The target was small ribosomal subunit protein uS10 from Enterococcus faecalis.

Target sequence: MAKQKIRIRLKAYEHRILDQSADKIVETAKRTGADVSGPIPLPTERSLYTVIRATHKYKDSREQFEMRTHKRLIDIVNPTPKTVDALMKLDLPSGVNIEIKL

Starting nanobody sequence: QLQLVESGGGLVQAGGSLRLSCTASGFALYMGWFRQGPGKEREFVASIITLSDSTYYADSVKGRFTISRDNAKNTLYLQMNSLKSEDTAVYYCAATNTININYRFQESGFDYWGKGTRVTVSS

Here is the predicted structure of the unmutated complex.
């Protein structure tokens, strides 16, 4: 039997919901009989946004907002047909982005 | 580059049936049908996971439309029964090898598209 690997990339601004979602994905994949590696933390992506805050009667000010994108990687080795189906049915919290790539 | 070619569109009376076909030039993990009616945004109709043949349907077509696939021919089908005038649209075949769970039923979740086939349902 040829070995296949599914790579799952998770992203979120909040690490708590990211880790909860990663755990659910690992649990789900294991229930379908697949071998799971991870979740592995990937480097956090930082985005800085500079906004000029204009007010009617006050001095202009510059504000910087930092957005941190937390990332996790899960590899699923020898996924079954049920593995992708189960992942498609997961009830995911808003704010978590999940990609499944073969 | 995956190529998708639709066929089977045409004019049909309300209550009638029509079968759409989409031939793919290669493997896709996830395939589906979308449609765009006059003056409307492109909307999800149905999809299928090619590894398991599990299917998903928009509520507006559930029970009337059936998505299926012939693996040997790399061909996706949409059997449309009990057609209504509101089913009038250009129907697009779509496919991807990367499933984004957040957009799995949305246009942005699919990477490859056919040119579409027109279905007109007359009253």
């Amino acid at each position: 039997m040829a070995k296949q690997k599914i790579r799952i990339r998770l992203k979120a601004y909040e690490h708590r919901i990211l880790d909860q979602s990663a755990d659910k994905i690992v649990e789900t994949a294991k229930r379908t009989g697949a071998d799971v590696s991870g979740p592995i933390p990937l480097p956090t992506e930082r985005s800085l946004y500079t906004v000029i805050r204009a007010t009617h009667k006050y001095k202009d000010s510059r504000e910087q907002f930092e957005m941190r994108t937390h990332k996790r990687l899960i590899d699923i080795v020898n996924p079954t047909p049920k593995t992708v189906d189960a992942l498609m049915k997961l009830d995911l919290p808003s704010g978590v982005n999940i990609e499944i790539k073969l | 580059q995956l190529q998708l070619v639709e066929s089977g569109g045409g004019l049909v009376q309300a209550g009638g049936s029509l079968r759409l076909s989409c031939t793919a030039s290669g493997f896709a993990l996830y395939m589906g049908w979308f449609r765009q009616g006059p003056g409307k945004e492109r909307e999800f109709v149905a999809s299928i996971i090619t590894l398991s043949d599990s299917t998903y349907y928009a509520d507006s077509v559930k029970g009337r439309f059936t998505i299926s696939r012939d693996n040997a021919k790399n061909t996706l089908y949409l059997q449309m029964n009990s057609l209504k005038s509101e089913d009038t649209a250009v129907y697009y075949c779509a496919a991807t090898n990367t499933i984004n769970i957040n957009y799995r039923f949305q246009e942005s979740g699919f990477d490859y598209w056919g040119k579409g086939t027109r279905v007109t349902v007359s009253s």

All structures and effects on binding described here were computed from a model's assessment of the interface, and none was measured.

The first step made N100R+Q106S in the binder (numbered sequentially, not by an antibody scheme). Asn100 had rested against target Glu99, while Gln106 had no lasting contact with the target. Predicted affinity was essentially unchanged, and the starting design was kept. Arg100 lay against the same glutamate and Ser106 found no partner, so the pair offered the target little that was new beyond a positive charge.

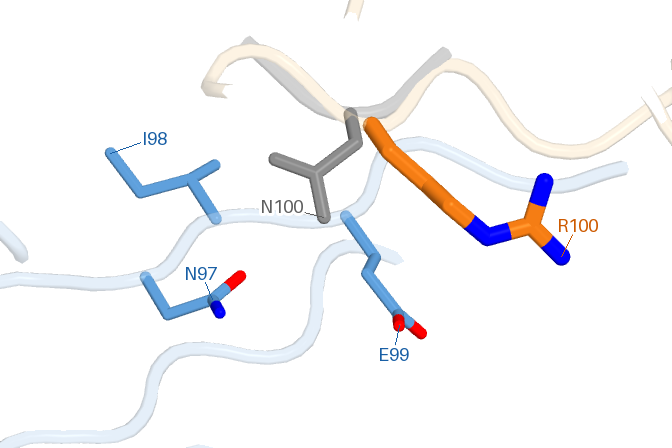
N100R is shown near target Asn97, Ile98 and Glu99, with the old side chain gray, the new one orange and target residues blue. Throughout, dashed lines are the polar contacts of just the one model drawn; the text goes by what most predictions agree on, which may be fewer bonds.

Next came Y56L+N97Q. Binder Tyr56 had packed against Met88 on a target helix, and binder Asn97 had grazed target Ile100, Lys101 and Leu102. Predicted affinity fell, and both mutations were dropped. Leu56 reached target Met88 and Lys89, but Gln97 held no steady contact, and binder Ser54 lost its hydrogen bond to target Asp85. Losing the aromatic ring may have shifted the fit along the helix, although either mutation could have been responsible.

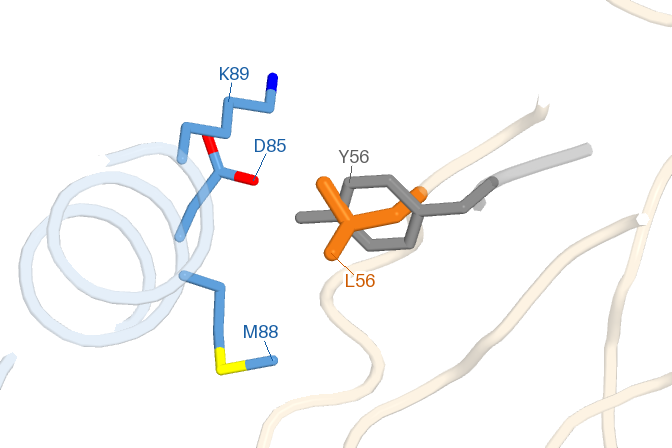
Y56L is shown with target Asp85, Met88 and Lys89.

Y30M+N102Y replaced a tyrosine that lay against target Met88 and an asparagine that touched target Asn97 and hydrogen-bonded to the backbone of target Val96 and Ile98. The pair was predicted to weaken binding and was set aside. Met30 only brushed Met88, while Tyr102 bonded to the target backbone at Leu92, Pro93 and Val96, giving up Ile98. Those new bonds apparently could not make up for the contacts lost at the two positions.

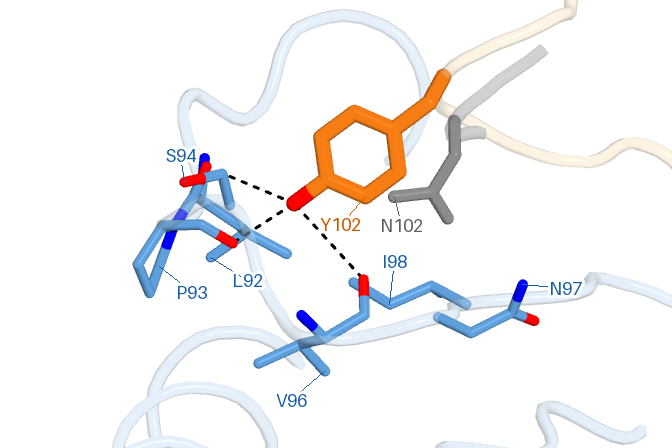
N102Y appears beside target Leu92, Pro93, Ser94 and Val96 to Ile98.

In L29F+S52G, the outgoing leucine had scarcely reached target Leu102, and the serine had touched target Pro81 and hydrogen-bonded to target Asp85. Predicted affinity rose, making this the best design so far. Phe29 packed against target Ile100 and Leu102, and although Gly52 and binder Ser54 no longer bonded to Asp85, binder Tyr56 now did. A larger hydrophobic side chain covering two nonpolar target residues was a plausible source of the gain, but the glycine's share could not be separated.

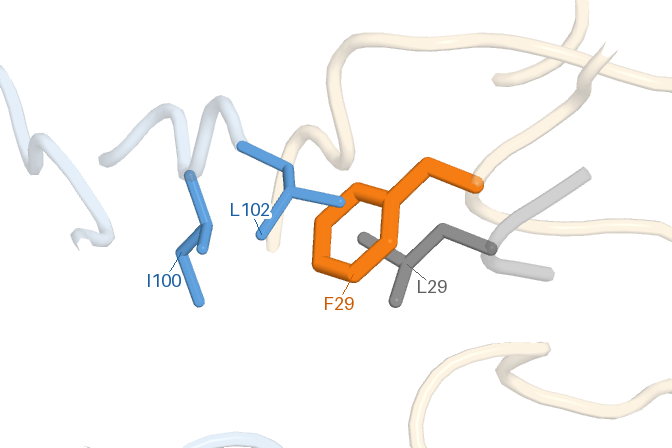
L29F is drawn with target Ile100 and Leu102.

On that background, N100R was tried alone, again replacing the asparagine that leaned on target Glu99. Predicted affinity was slightly higher, and the mutation was carried forward. Arg100 made only glancing contact with target Ile98 and Glu99, so packing did not explain the result. Attraction to the negative glutamate may have helped a little, though no benefit had shown when this mutation accompanied Q106S in the starting design.

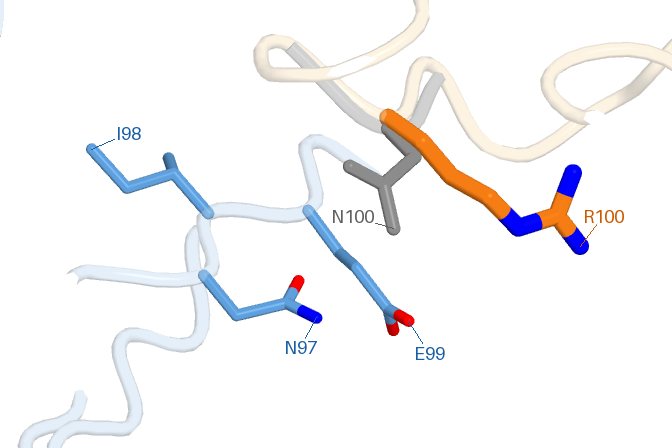
N100R is shown alongside target Asn97, Ile98 and Glu99.

The following step, N102D, altered the binder asparagine that bonded to the backbone of target Val96 and Ile98. Predicted affinity stayed about level, and asparagine was retained. Asp102 lost both bonds and merely skimmed Val96, as might be expected of a carboxylate that cannot donate hydrogen bonds to backbone carbonyls. The contacts did not reveal why this cost so little, but the bonds seemed dispensable.

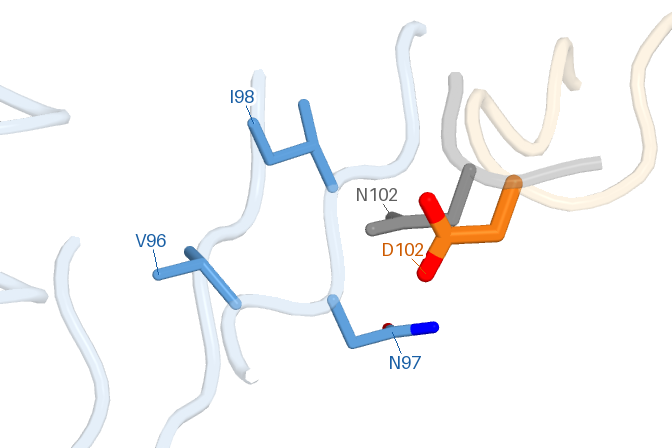
N102D is shown with target Val96, Asn97 and Ile98.

N102H+R104F changed the same asparagine together with binder Arg104, which had packed against target Met88 and bonded to its backbone. Predicted affinity was lower than for the best design so far, and neither mutation was kept. His102 touched target Leu92 and Ser94 and bonded to the backbone of target Pro93 and Val96. Phe104 stayed on Met88 without the hydrogen bond, while binder Tyr30 and Tyr56 lost their packing there. One or both new rings may have been too bulky for the existing fit.

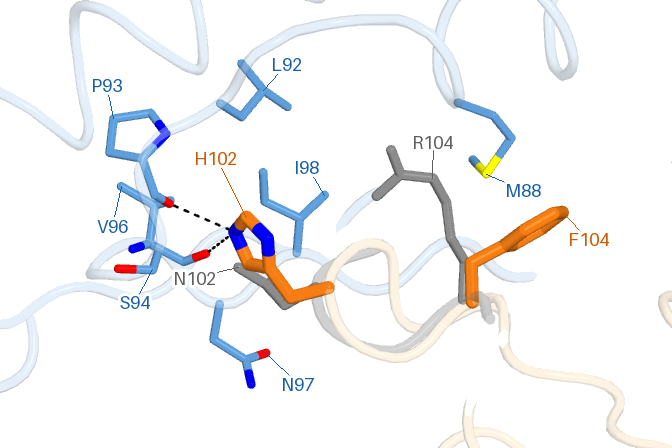
N102H+R104F is drawn with target Met88, Leu92 to Ser94 and Val96 to Ile98.

Y30L then replaced binder Tyr30, one of the side chains resting on target Met88. This mutation was predicted to weaken binding, so the tyrosine stayed. Leu30 hardly reached Met88, much like methionine earlier, and binder Leu51 moved from target Leu102 to target Gln4 and Pro79. In this design, the aromatic side chain probably supplied a reach or shape that leucine lacked.

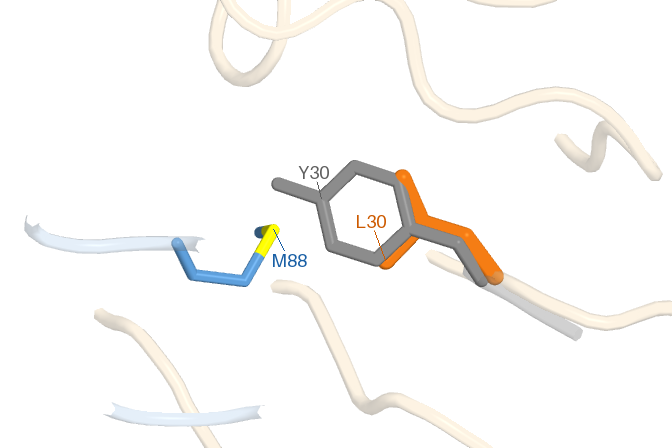
Y30L is shown next to target Met88.

The next pair was N97W+I101V. Binder Asn97 had lightly touched the target's last three residues, while binder Ile101 had packed against target Met88, Ile98 and Ile100 and paired its backbone with that of Ile98. Predicted affinity fell slightly, and the pair was discarded. Trp97 gained no firmer contact for all its size. Val101 kept the backbone bond and both isoleucine contacts but lost Met88, suggesting that isoleucine's extra carbon helped span the target's strand and helix, though the tryptophan may also have carried a cost.

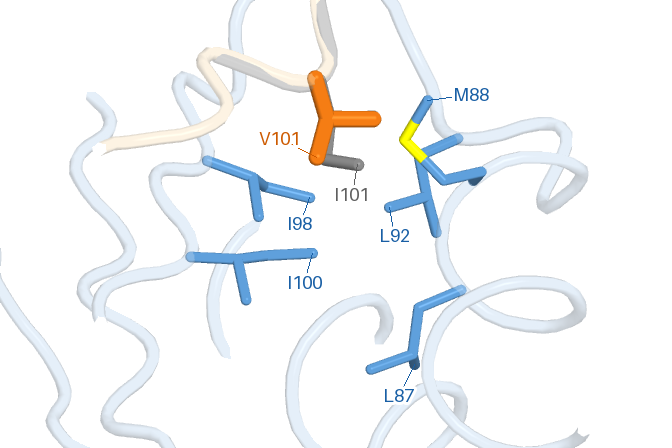
I101V appears among target Leu87, Met88, Leu92, Ile98 and Ile100.

D53G+R104L removed an aspartate with no stable target contact and the arginine that both packed against and bonded to target Met88. Predicted affinity rose, and this became the best design so far. The backbone of Gly53 hydrogen-bonded to target Asp85, and Leu104 maintained the packing on Met88, although binder Tyr30 lost its own. Binder Asn97 also gained a backbone bond to target Leu102. Glycine may have let the loop settle while removing a negative charge near Asp85, and leucine suited the nonpolar methionine, but neither mutation was tested alone.

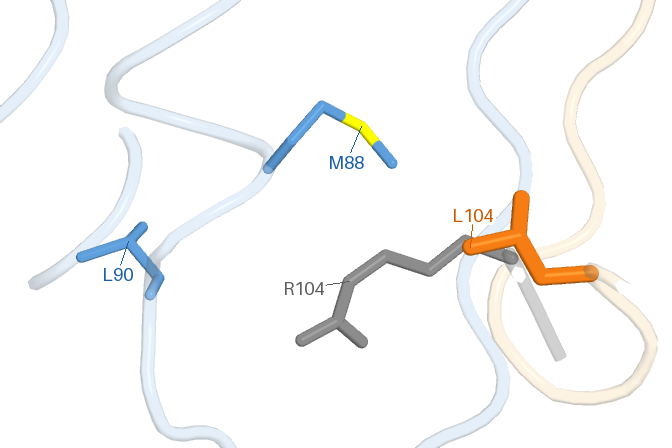
R104L is shown with target Met88 and Leu90.

From there, S54T+R100Y replaced a serine that bonded to target Asp85 through both backbone and side chain, and the arginine that brushed target Ile98 and Glu99. Predicted affinity fell sharply, and the pair was rejected. The binder could no longer be placed reliably on the target, leaving no contacts to interpret and no way to divide the blame from this step alone.

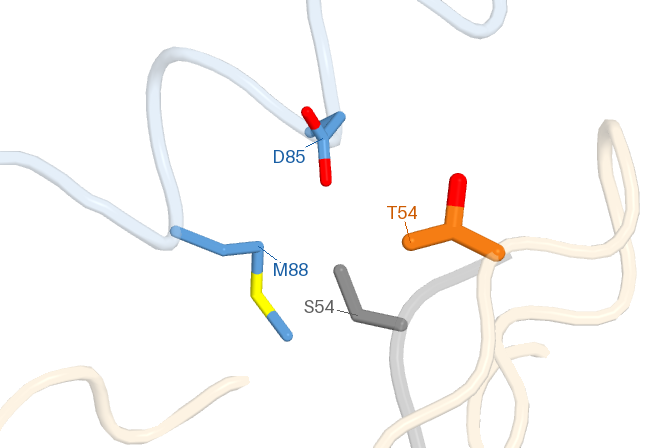
S54T is drawn with target Asp85 and Met88.

R100P exchanged only that arginine, with its light touch on target Ile98 and Glu99. Predicted affinity was far lower, and arginine remained. Again, no trustworthy arrangement of the complex emerged. Position 100 sat between binder Ile99 and Ile101, both of which paired backbone to backbone with the target strand. Proline restricts backbone angles and lacks an amide hydrogen, so it may have disrupted the shape needed for that pairing.

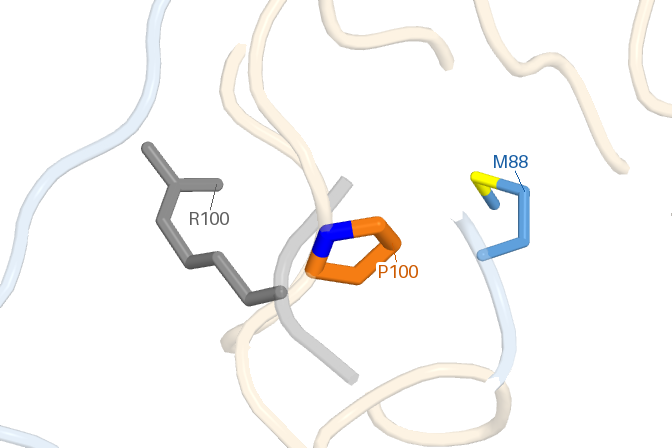
R100P is shown with target Met88, with the old binder laid onto the new pose.

S54T was then made by itself, at the serine that bonded to target Asp85. Predicted affinity hardly moved, and serine was kept. Thr54 preserved the backbone and side-chain bonds, presumably because it offered a similar hydroxyl group. This tolerance pointed to R100Y as the likelier cause of the large drop when the two were combined.

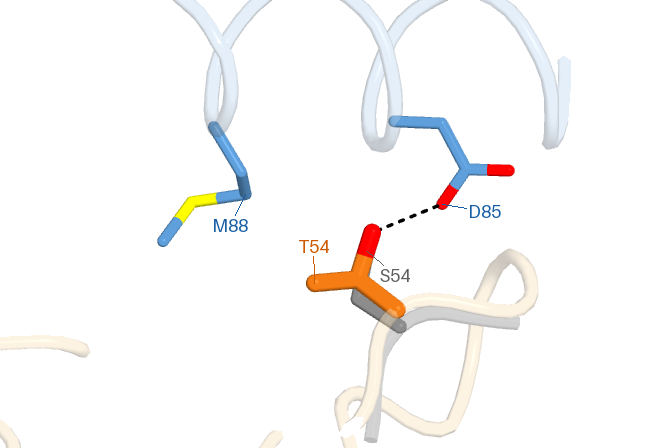
S54T appears beside target Asp85 and Met88.

L51M changed a binder leucine that now rested on target Val84. It was predicted to strengthen binding slightly and was adopted. Met51 packed against the same valine, so the contacts gave no clear explanation, though its more flexible side chain may have fitted the surface a little better.

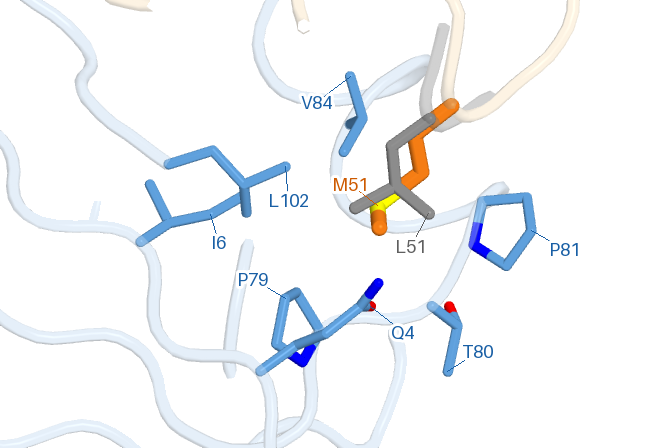
L51M is shown with target Gln4, Ile6, Pro79 to Pro81, Val84 and Leu102.

The best design overall carried L29F+L51M+S52G+D53G+N100R+R104L. Its predicted affinity was far higher than that of the starting nanobody, and its interface was modelled with confidence.

Final sequence: QLQLVESGGGLVQAGGSLRLSCTASGFAFYMGWFRQGPGKEREFVASIITMGGSTYYADSVKGRFTISRDNAKNTLYLQMNSLKSEDTAVYYCAATNTIRINYLFQESGFDYWGKGTRVTVSS

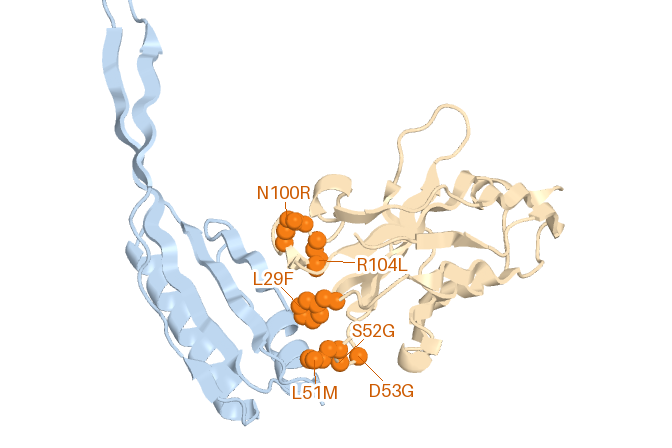
The final complex is shown with the target pale blue, the binder pale orange and the side chains that differ from the start as orange spheres.

Taken together, the predictions favored a binder that paired with the target's terminal strand and covered the nonpolar surface beside it. Binder Asn97, Ile99 and Ile101 made backbone bonds to target Leu102, Ile100 and Ile98, respectively. Within that stretch, binder position 100 faced target Glu99 and accepted asparagine or, with a slight edge, arginine. Hydrophobic side chains supplied the cover: binder Phe27 on target Leu102, the large Phe29 on target Val84, Ile100 and Leu102, Met51 on target Val84, and the aliphatic Ile49, Ile101 and Leu104 around target Met88. Near target Asp85, the favored binder loop was small and uncharged, with glycines at 52 and 53 and a hydroxyl side chain at 54.

The predictions argued most strongly against proline, and probably tyrosine, at binder position 100. They also disfavored leucine in place of Tyr30, at least while that ring rested on target Met88. Aromatic rings at 102 or 104, leucine at 56, valine at 101 and larger side chains at 97 all accompanied lower predicted affinity, but were tried only in pairs and so remained less certain warnings.